# Side-chain changes in a minibinder against a GrxA family glutaredoxin

The surface covered by this 82-residue minibinder comprised a helix face and the neighbouring β-strand edge of a GrxA family glutaredoxin from Gammaproteobacteria. All structures were computed, and each effect on binding was judged from a prediction model's assessment of the interface, without measurement.

Target sequence: MFTVIFGRSGCPYCVRAKELAEKLKHERNDFDYNYVDIQAEGITKADLAKKAGKPVETVPQIFID

Starting binder sequence: MKHYLVDFEFKSGSKKLHDDIISLAKKLSNGDMQVSFESKNSLVFAMRTKYSDSELDRIFSKLVKKHGAQGEIFIFEAEFNQ

Each variant was made from, and compared with, the best design so far. Residues belong to the binder unless marked as the target's.

## The binder's fourth strand and its neighbours

S42V+E72Q+F74Y was predicted to bind more weakly. On strand 3, V42 lost serine's hydrogen bond to target K23, and the salt bridge from D7 to that lysine also disappeared. On strand 4, Q72 gave up a salt bridge to target R16, while Y74 hydrogen-bonded to that arginine but no longer packed against target Y13. Lost charge pairing may have contributed, although no change was tested alone.

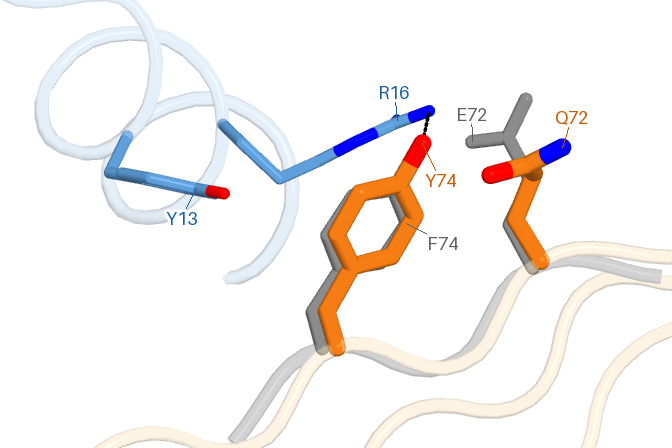
F74Y and E72Q beside target Y13 and R16, with old side chains gray, new ones orange and target residues blue. Dashes in these pictures mark polar contacts in a single prediction; the text goes by what most predictions agree on, which may be fewer bonds.

E77I ranked far worse. The strand 4 glutamate had hydrogen-bonded to target Q61, which an isoleucine side chain cannot do. The variant could not be placed reliably on the target, so a need for polarity here remained an inference.

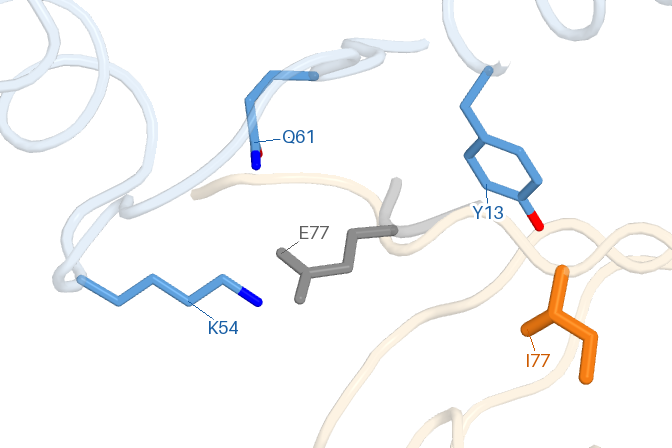
E77I, laid onto the earlier design's pose, with target Y13, K54 and Q61.

Predicted affinity held about level with F80E. Glutamate at the end of strand 4 only grazed target I64, where phenylalanine had packed. A78 picked up that contact, perhaps compensating, while E77 traded its bond to target Q61 for a salt bridge with target K54.

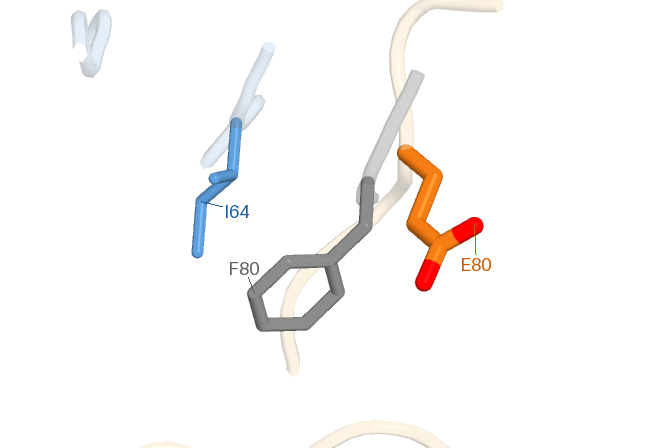
F80E beside target I64.

## The target's helix face and amino terminus

S36L was predicted to improve binding and was carried forward. This strand 2 position kept its backbone hydrogen bond to target R28, and leucine added packing against target M1 and L24. L5 meanwhile shifted from target L20 to target I62. The gain probably came from covering nonpolar surface beyond serine's reach.

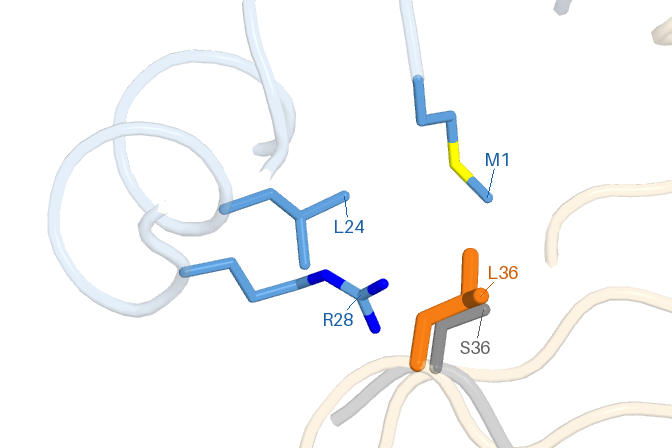
S36L with target M1, L24 and R28.

With L36P, predicted affinity fell. The backbone bond to target R28 survived, but packing against target M1 and L24 vanished, and L5 moved from target I62 and I64 back to target L20. This supported a role for side-chain reach, though proline also tends to distort strands.

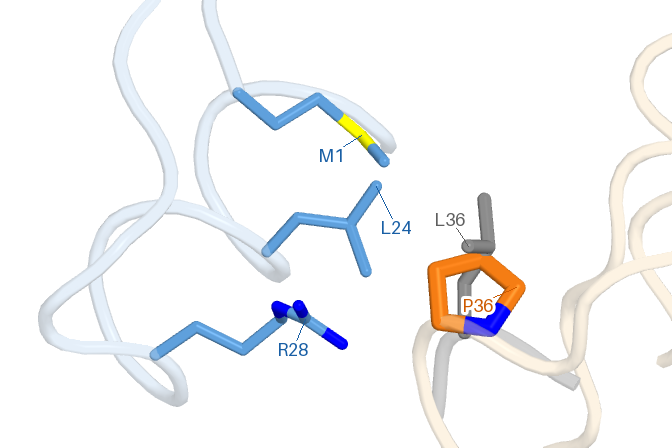
L36P with target M1, L24 and R28.

E9D ranked about the same. On strand 1, glutamate had formed salt bridges with target R16 and K23, whereas the shorter aspartate reached only the arginine. Its link to the lysine appeared dispensable, and E9 stayed.

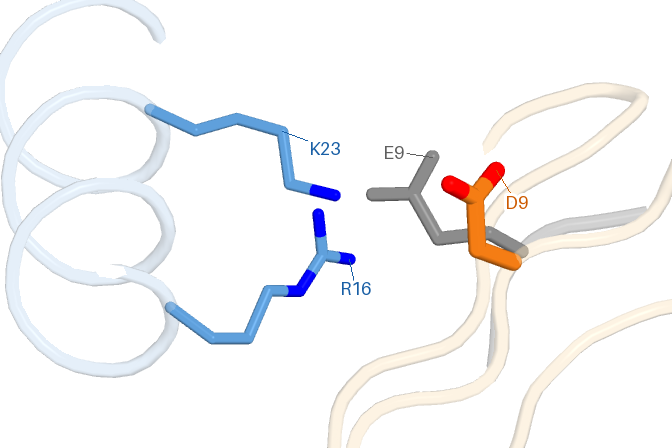
E9D with target R16 and K23.

## The paired strands and adjoining sheet

E79L was predicted to bind more tightly and was retained. Both residues paired through the backbone with target I62 and I64 and lay against target A52 and F63. Leucine replaced the salt bridge to target K54 with packing, E77 left target Q61 to take over that bridge, and A78 gained contact with target I64. Lysine offers a hydrocarbon stem and a charged tip, and this arrangement plausibly satisfied both.

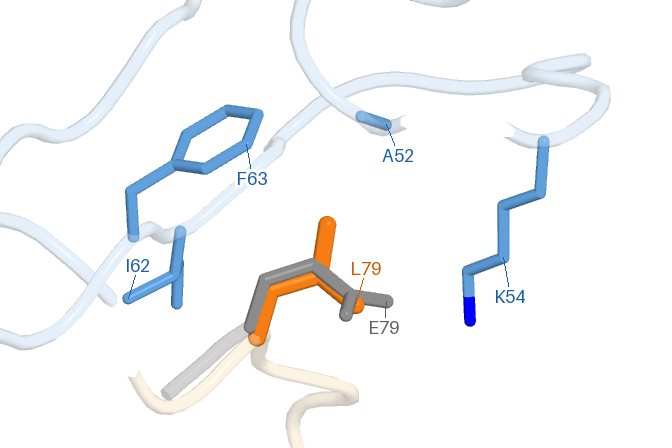
E79L among target A52, K54, I62 and F63.

V44M+L79W was predicted to diminish binding sharply. M44 added target K23 to valine's contacts with target L20 and L24, and W79 kept leucine's partners while hydrogen-bonding to target Q61. Although other contacts also formed, D7, E9 and E77 lost their salt bridges to target K23, R16 and K54, respectively. The extra bulk may have displaced the sheet, but neither change could be singled out.

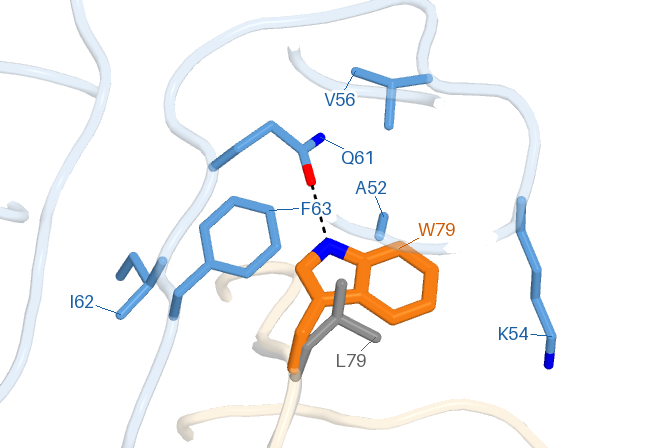
L79W with target A52, K54, Q61, I62 and F63.

F37L+F80V ranked better and became the best design so far. On strand 2, F37 had rested only against target E27, whereas L37 also reached target K23 and L24. V80 preserved contact with target I64. A closer fit of leucine to the helix was one possible explanation, though the changes were not separated.

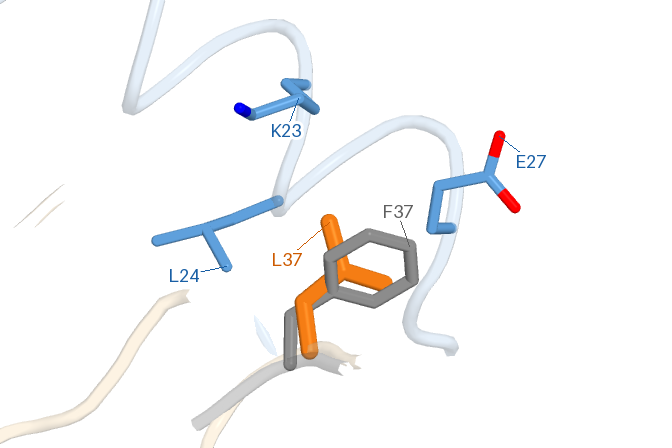
F37L against target K23, L24 and E27.

## The binder's first helix

L17I left predicted binding essentially unchanged and was not kept. Neither isomer made a lasting contact with the target from this helical position.

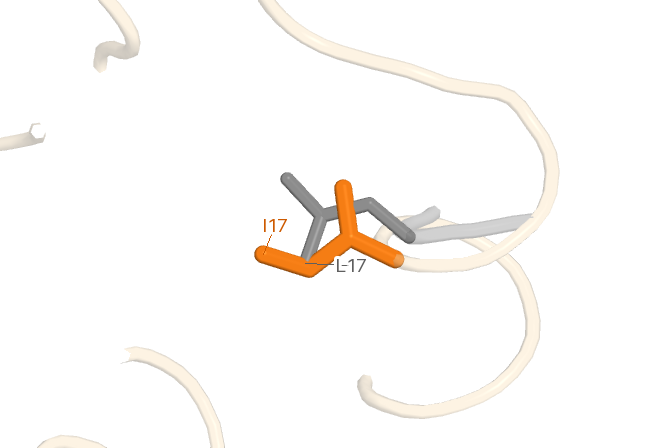
L17I, with no target residue near enough to be drawn.

## The target's strand edge and nearby loops

A46L+E77D+L79T was predicted to boost binding, and all three changes were carried forward. On strand 3, L46 reached target I64, where alanine had made no stable contact. D77 lacked glutamate's salt bridge to target K54 but paired through its backbone with target I62. T79 kept the strand pairing and contacts with target A52 and F63, while releasing target K54.

Nearby, A78 exchanged packing against target I62 and I64 for a backbone hydrogen bond to target K54, and F74 and F76 gained target Y13 and P60, respectively. The strand seemed to have settled differently, with the credit belonging to the combination.

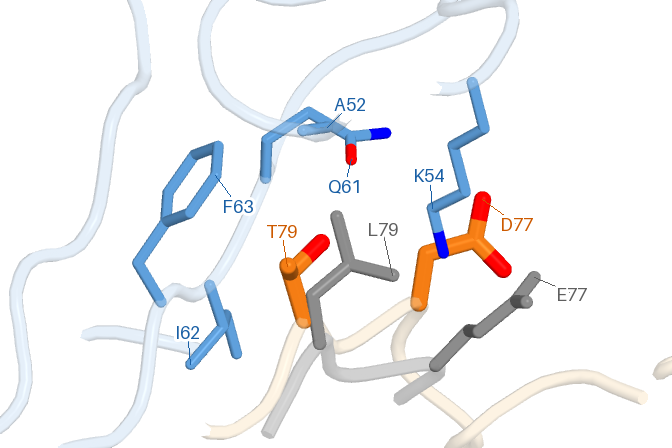
L79T and E77D with target A52, K54, Q61, I62 and F63.

T79K was predicted to impair binding. Lysine lost target A52, hydrogen-bonded to target Q61 and lay against target K54, bringing like charges together. The backbone bonds from D77 to target I62 and from A78 to target K54 both disappeared, suggesting that its charge or length unsettled the strand.

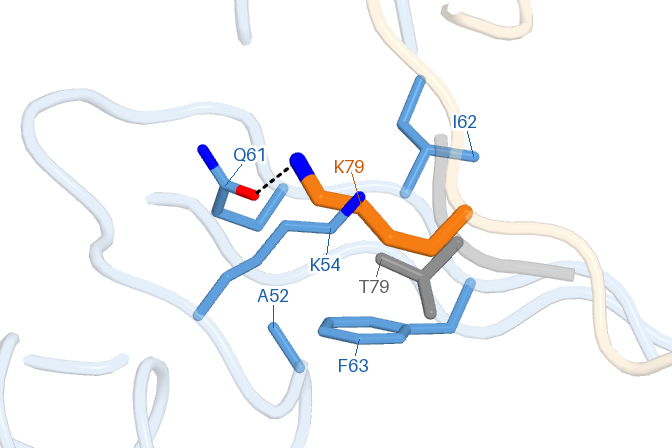
T79K with target A52, K54, Q61, I62 and F63.

L36E+N81K made little difference to predicted affinity and was not adopted. E36 kept leucine's contact with target M1 and the backbone bond to target R28, adding a salt bridge to that arginine. In the terminal loop, K81 maintained backbone pairing with target I64 and touched target D65. The cost of taking charged groups out of water may have offset the added contacts.

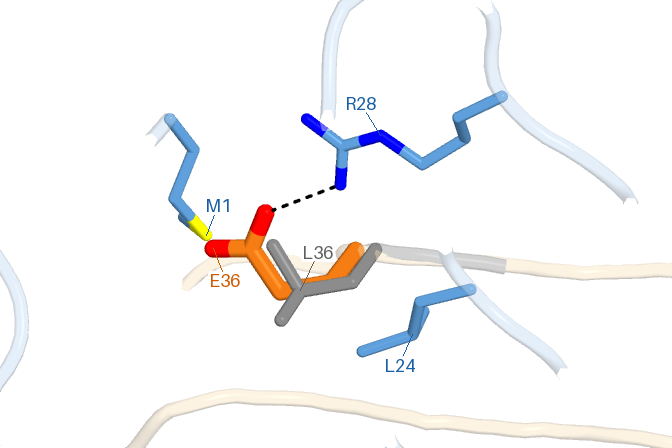
L36E with target M1, L24 and R28.

D77T+V80T ranked worse. T77 lost the backbone bond to target I62, and A78 lost its bond to target K54. T80 sat closer to target I64 than valine had, and E72 gained a salt bridge to target R16. Together with E77I, this suggested a preference for an acidic residue at position 77, although V80T may have contributed.

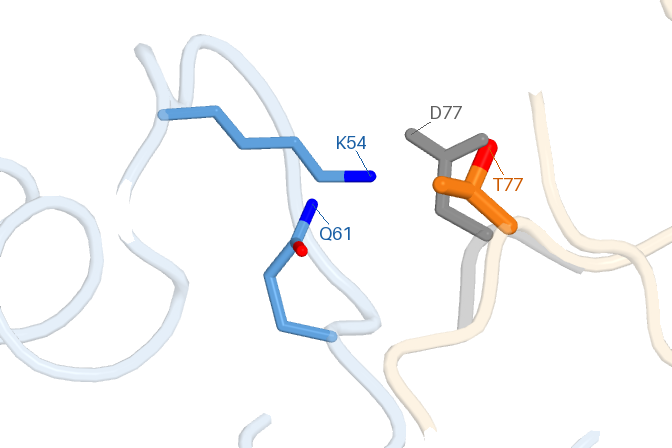
D77T near target K54 and Q61.

Predicted affinity fell with A78M. Methionine kept the backbone bond to target K54 and added packing against target I62 and I64. Further contacts formed elsewhere, but D7 lost its salt bridge to target K23. The contacts, mostly gains, did not readily explain the result.

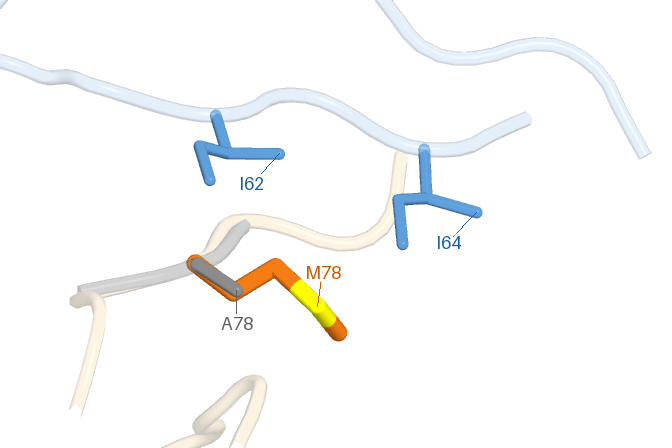
A78M against target I62 and I64.

## Across the binder's sheet

V44I ranked about level with the best design so far. Both branched side chains met target L20 and L24, so the extra carbon found no new partner. L5 moved from target L20 to target I62 and I64, and D77 lost its backbone bond to target I62, without evident net cost.

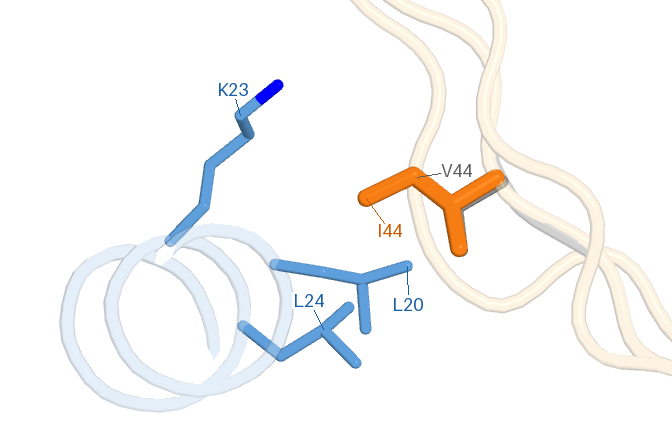
V44I with target L20, K23 and L24.

T79S was predicted to bind about as tightly. Serine lost threonine's contact with target A52 but still touched target F63 and paired with target I62 and I64. The threonine methyl group therefore seemed to matter little.

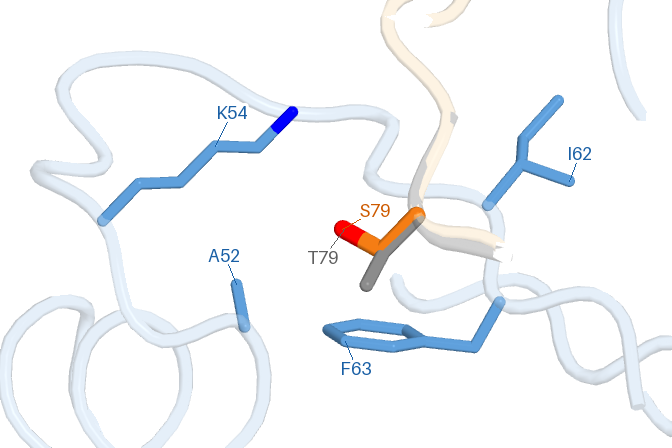
T79S with target A52, K54, I62 and F63.

Q34M+V44A had no appreciable effect on predicted binding. Position 34, on strand 2, only brushed target M1 with either side chain. A44 gave up most of valine's packing against target L20 and L24, L37 lost target L24, and S42 lost its hydrogen bond to target K23. Why these losses were tolerated was unclear.

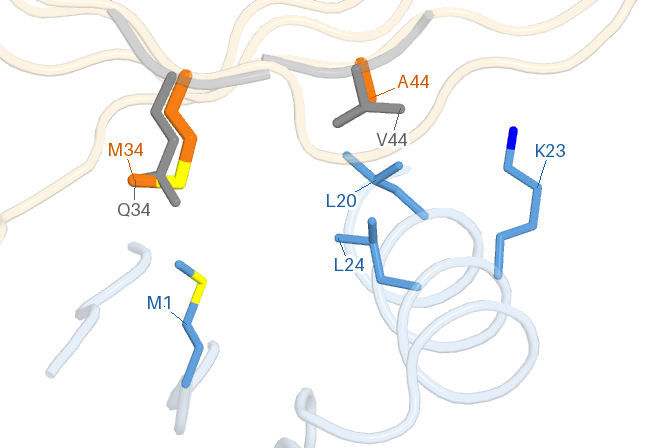
V44A and Q34M with target M1, L20, K23 and L24.

## The whole interface

The best design overall arose from A46L+E77D+L79T and differed from the start by S36L+F37L+A46L+E77D+E79T+F80V. It ranked far better than the starting design, and its interface was predicted with confidence.

Final binder sequence: MKHYLVDFEFKSGSKKLHDDIISLAKKLSNGDMQVLLESKNSLVFLMRTKYSDSELDRIFSKLVKKHGAQGEIFIFDATVNQ

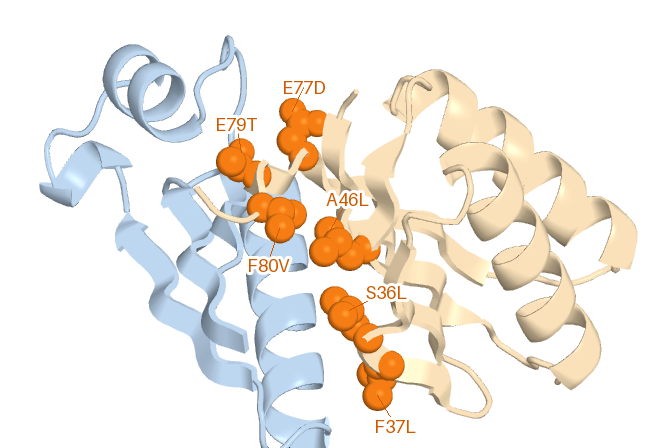
The final complex, with the target pale blue, the binder pale orange and side chains that differ from the start as orange spheres.

The predictions favored a binder that paired its backbone at positions 77, 79 and 81 with target I62 and I64. Alongside, aromatic F74 and F76 covered target Y13 and R16, although F76 was never varied. Position 36 did best with a side chain long enough to reach target M1, and leucines at 37 and 46 belonged to favorable combinations. Position 77 appeared to suit an acidic residue. At 79, leucine outranked glutamate, and small hydroxyl-bearing residues served in the final setting, while position 44 tolerated small or branched aliphatic residues.

The predictions argued against proline at 36, isoleucine at 77, methionine at 78, lysine at 79 and added bulk at 44 and 79 together. They also favored keeping acidic D7 paired with target K23, since each variant that lost this salt bridge ranked worse.